A nanobody against a Thermoactinomycetaceae SMI1-KNR4 cell-wall protein

The starting design was a 118-residue nanobody (VHH) that sat on a largely acidic face of its target, an SMI1-KNR4 cell-wall protein from Thermoactinomycetaceae. All structures and binding outcomes here were predicted by computer, not measured.

Target sequence: MSQEKILSMIQQYGNNRSFTGPVDDSRIKQIENMLEVTLPDDYKWFVRNFGHGGIAGVEILGIAKTEIPTCVKSTQTYREEGLPHSLVVIENCDEWVYCLDTSKLVNGECPVIDWDFLGNAGIQTYKNFYEFLSDRFSDAVENLYDDETNGSYDYL

Starting design: QVQLQESGGGLVQPGGSLRLSCAASGFTIGYSSLSWVRQAPGEGREWVSSIRGRRGRKYYADSVKGRFTIARDNVKNTLYLLMDSLKSDDTAVYYCARANLKELTVSWGQGTQVTVSS

Numbering runs sequentially along each chain, not by an antibody scheme. In CDR3, L101 nestled among target Y78, E95, W96, V97 and F117, while R98 and K102 formed salt bridges with target E95 and D94. Binder A97, L104, V106 and W108 covered target F117 and L118. In CDR2, R52 lay against target W96 and paired with D114, and binder R54, R55 and R57 met acidic target residues from D135 to D147. Each variant was made from, and compared with, the best design so far, called the template.

1. R52G with L101D ranked lower. No pose could be modelled reliably, so the new contacts were unknown. Glycine removed the CDR2 side chain that had met target W96 and D114, while aspartate put a charge where CDR3 had faced aromatic and acidic residues. Either swap could have been responsible.

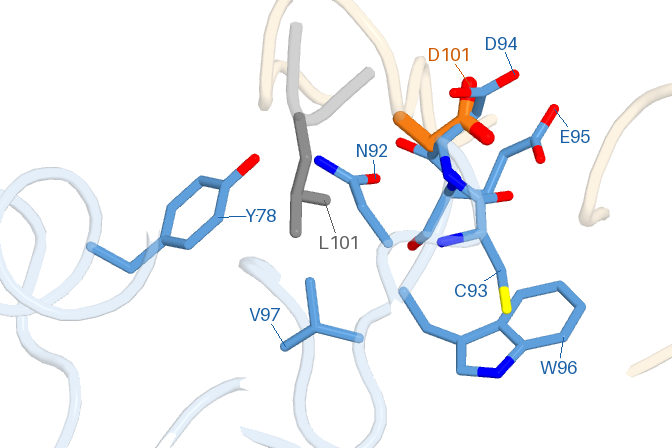
L101D laid onto the earlier design's pose, with the old side chain gray, the new one orange and target residues including Y78, D94, E95 and W96 blue. Here and below, any dashes link polar atoms that lie close in one sampled model; only those that persist from model to model count as bonds in the text.

2. I51M with R54M, both in CDR2, left the ranking about the same. Position 51 went from no stable contact to grazing target D154, and position 54 lost its salt bridge to target D147. That bridge therefore seemed dispensable here. Neither swap was kept.

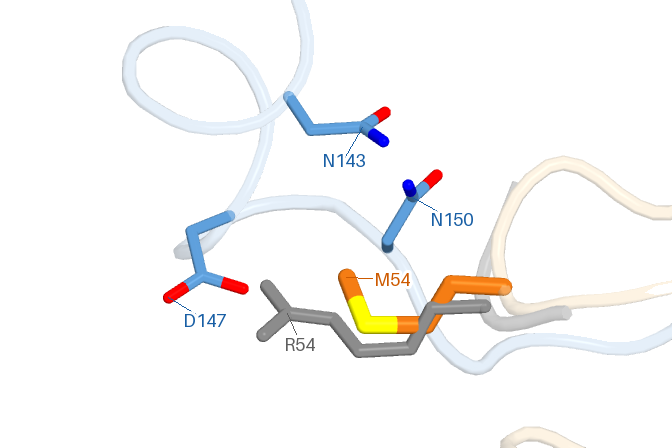
R54M with target N143, D147 and N150.

3. R57K with L101F was predicted to impair binding, and its placement on the target was uncertain. The rigid ring may have fitted poorly in leucine's place by target Y78 and W96, or the shorter lysine may have weakened the CDR2 salt bridge to target D135.

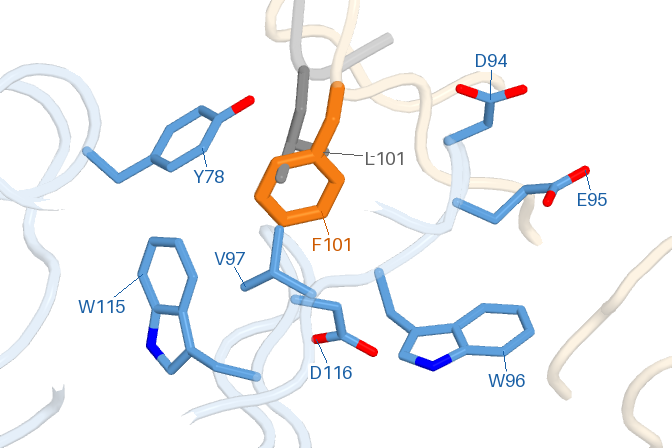
L101F with target Y78, W96, V97 and W115.

4. S33G ranked higher and became the template. The CDR1 serine had rested against target E95 and W96, which glycine only brushed. Reduced contact did not itself explain the gain, though losing the side chain may have relieved crowding or freed the backbone.

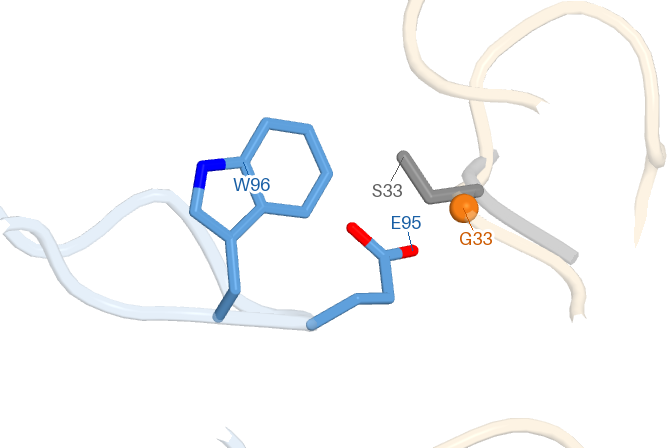
S33G with target E95 and W96.

5. R54K with N100D was a better predicted binder, and both swaps were carried forward. In the template, R54 only skimmed target D147, whereas lysine lay against target N143 and D146. CDR3 position 100 stayed in faint contact with target D94 and F117. Framework R72 gained a backbone hydrogen bond with target D154, and binder R55 lost its hydrogen bond to target N143. A better-seated CDR2 was one possible reason, but neither swap was tested alone.

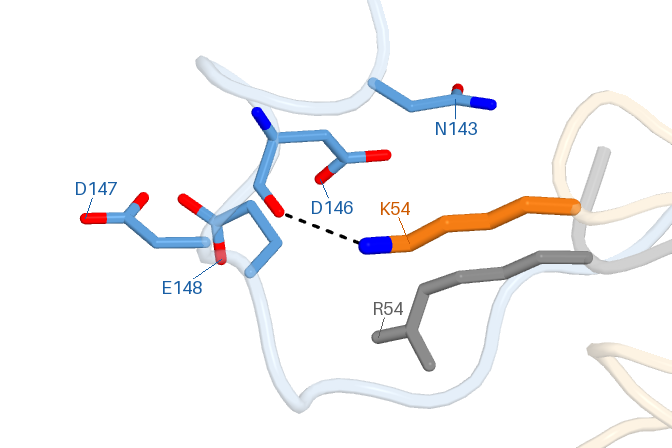
R54K with target N143, D146, D147 and E148.

6. R52Y ranked worse. Tyrosine still lay on target W96 and also contacted I123 and Q124, but a hydrogen bond replaced the salt bridge to target D114. Binder positions 52 and 59 both lost hydrogen bonds to target Q124. In this template, the ring's packing apparently did not make up for those polar contacts.

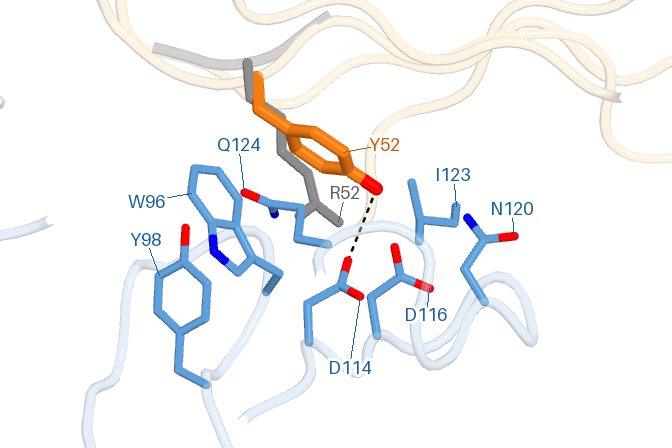
R52Y with target W96, D114, I123 and Q124.

7. S35T with R98Q was expected to be a weaker binder. In CDR1, threonine made firmer contact with target L118 than serine had. In CDR3, glutamine reduced the salt bridge with target E95 to a hydrogen bond. The binder's R72 bridge to target D154 and its L101 backbone bond to target Y78 also disappeared. Losing the charge beside E95 was a plausible cause, though not an isolated one.

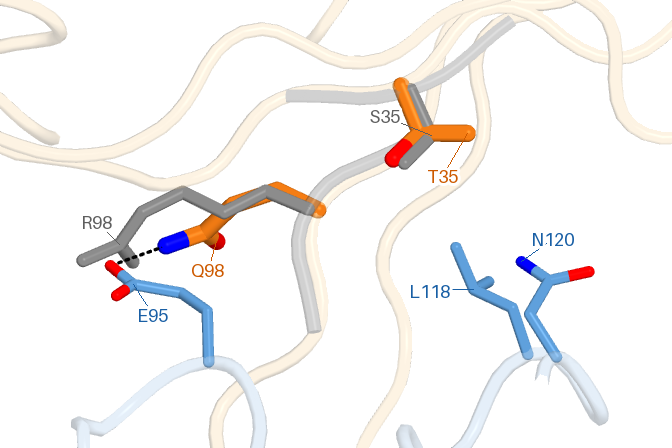
R98Q and S35T with target E95, L118 and N120.

8. R57E ranked lower. Arginine had paired with target D135, whereas glutamate merely grazed target Q124. Binder R52 gained contact with target I123, but binder R72 lost its bridge to target D154. A negative charge probably suited this acidic helix poorly.

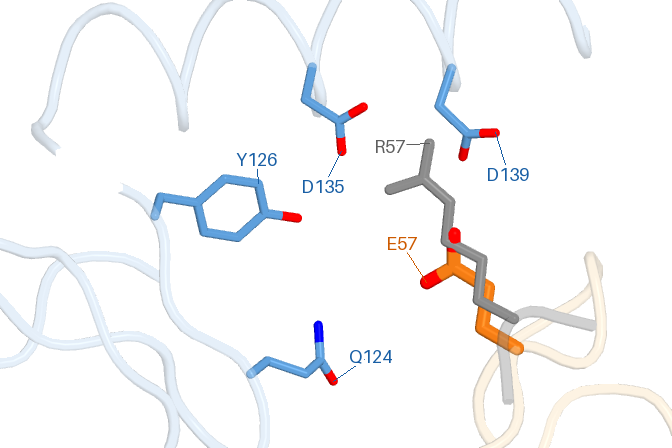
R57E with target Q124, Y126, D135 and D139.

9. R98H with T105M, both in CDR3, gave a poorer predicted binder. Histidine, shorter and mostly uncharged, lost the salt bridge and hardly reached target E95. Position 105 brushed target F117 before and after. Binder K54 and A99 also lost their packing against target N143 and E95, respectively. The contacts pointed toward position 98 without ruling out the methionine.

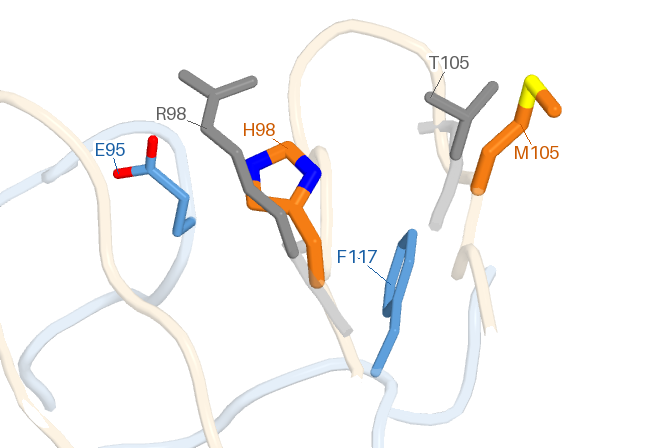
R98H and T105M with target E95 and F117.

10. S32A made no appreciable difference to the ranking and was not kept. Removing the CDR1 hydroxyl turned a hydrogen bond with target E95 into a faint contact, suggesting that this bond contributed little.

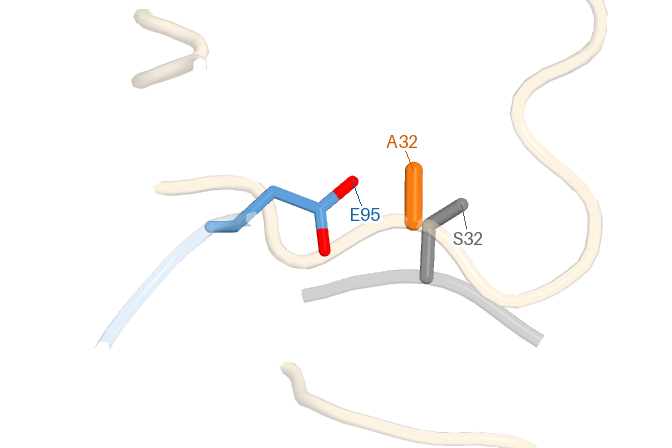
S32A with target E95.

11. K58R ranked level with the template, which stayed unchanged. The CDR2 lysine had skimmed target D154 and Y155, and arginine added only a similarly light touch on target L156. Exchanging like charges in so loose a contact seemed to matter little.

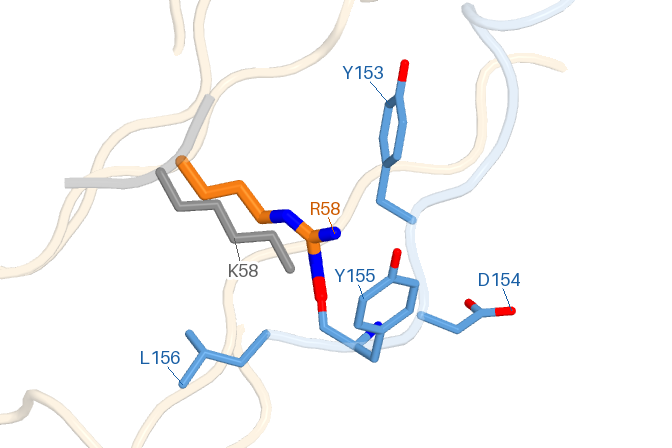
K58R with target Y153, D154, Y155 and L156.

12. L101M ranked far higher and became the template. Methionine kept leucine's contacts with target Y78, D94 through V97, and F117, along with the backbone hydrogen bonds to Y78 and D94, and it also reached target W115 and D116. Binder K102 gained packing against target N92, while binder A99 lost it against target E95. The longer, flexible, unbranched side chain probably filled this pocket more fully, without aspartate's charge or phenylalanine's rigid bulk.

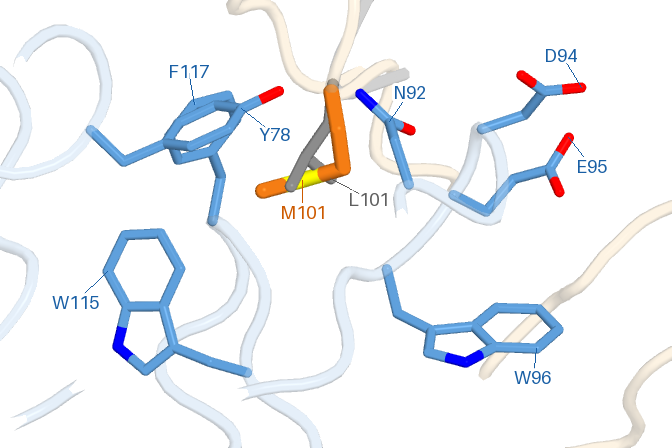
L101M with target Y78, D94, W96, W115 and F117.

13. R52K with R98N was predicted to impair binding severely. Lysine preserved both the contact with target W96 and the bridge to D114, but asparagine lost the bridge to target E95 and scarcely reached it. Binder R57 also lost a bridge to target D139, while binder K54 gained a hydrogen bond to the backbone of target N143. The loss at E95 echoed the earlier swaps at position 98, although lysine may also have been an imperfect substitute at 52.

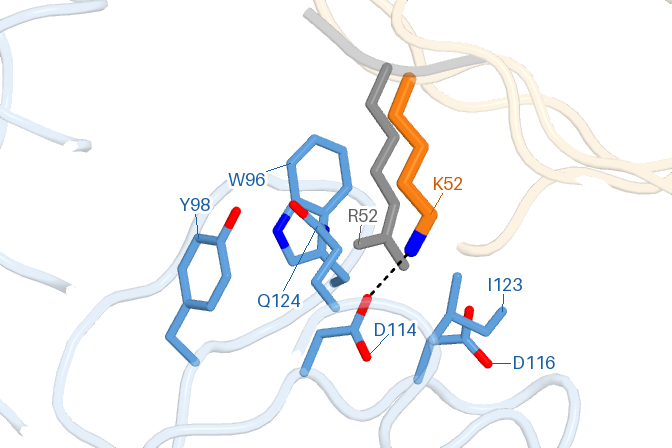
R52K with target W96, Y98, D114 and Q124.

14. R52Q ranked far worse. Glutamine stayed against target W96 and hydrogen-bonded to Q124, but no longer engaged target D114. Binder K102 lost its packing against target N92, and binder K54 again gained a bond to the backbone of target N143. Leaving D114 without this partner was the likeliest cause.

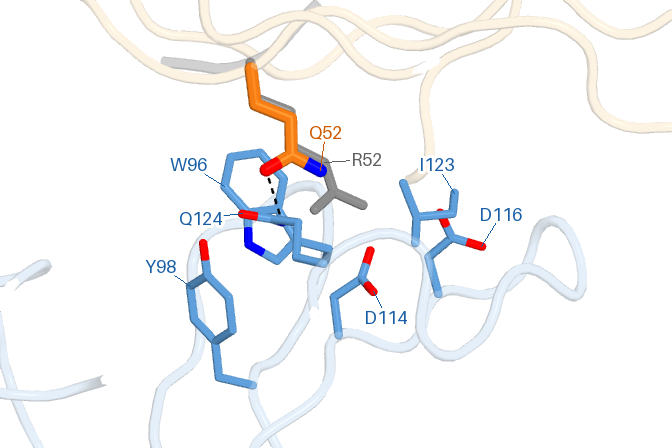
R52Q with target W96, D114, D116 and Q124.

15. G53V with L104D was expected to be a much weaker binder. In CDR2, valine lost glycine's light touch on target W96. In CDR3, leucine had covered target T77, Y78 and F117; aspartate kept only F117 of these and sat close to the like charge of target E81. Binder K54 lost its bridge to target D147 and binder R98 its packing against target E95, though binder R55 gained a hydrogen bond to target N143. Repulsion and lost hydrophobic contact offered one explanation, and strain from replacing a loop glycine another.

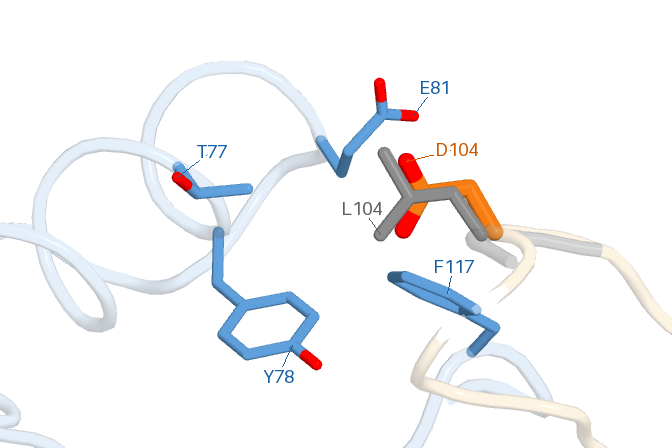
L104D with target T77, Y78, E81 and F117.

16. R52Y, now on the template carrying M101, ranked about the same and was not kept. Tyrosine again lay against target W96, I123 and Q124 and replaced the D114 salt bridge with a hydrogen bond. Binder Y59 lost its bond to target Q124, and binder K54 its packing against target D147. The contacts did not clearly explain the milder result than in variant 6, although this template's R52 had no Q124 hydrogen bond to lose.

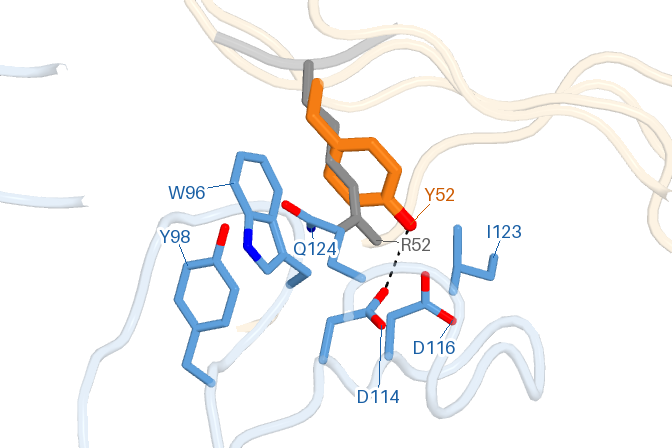
R52Y with target W96, D114, I123 and Q124.

The best design was variant 12, carrying S33G, R54K, N100D and L101M. It ranked far higher than the start, and its interface was predicted with moderate confidence.

Final design: QVQLQESGGGLVQPGGSLRLSCAASGFTIGYSGLSWVRQAPGEGREWVSSIRGKRGRKYYADSVKGRFTIARDNVKNTLYLLMDSLKSDDTAVYYCARADMKELTVSWGQGTQVTVSS

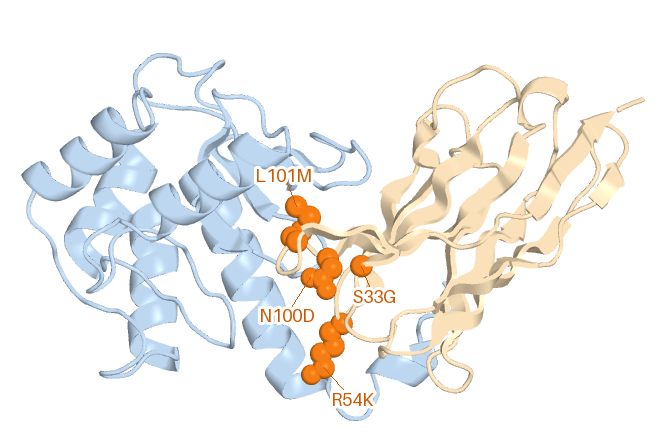
The whole final complex, with the target pale blue, the binder pale orange and the side chains that differ from the start as orange spheres.

Overall, the predictions favored a hydrophobic CDR3 anchor surrounded by positive charges. The clearest gain came from methionine at binder position 101, in the target pocket lined by Y78, W96, W115 and F117. They also favored glycine at binder position 33, beside target E95 and W96. Binder position 52 appeared to need a partner for target D114: arginine served, tyrosine matched it in only one of two templates, and glutamine fared far worse. Arginine was preferred to glutamate at binder position 57, facing target D135 and D139.

On the less certain evidence of paired swaps, the predictions favored keeping binder R98 against target E95 and binder L104 against target Y78 and F117, and adopting K54 with D100. Binder positions 32 and 58 tolerated conservative swaps without gain. The changes to avoid were acidic side chains at binder positions 57, 101 and 104, phenylalanine at 101 and loss of the charge at 98, although of these only the swap at 57 was tested alone.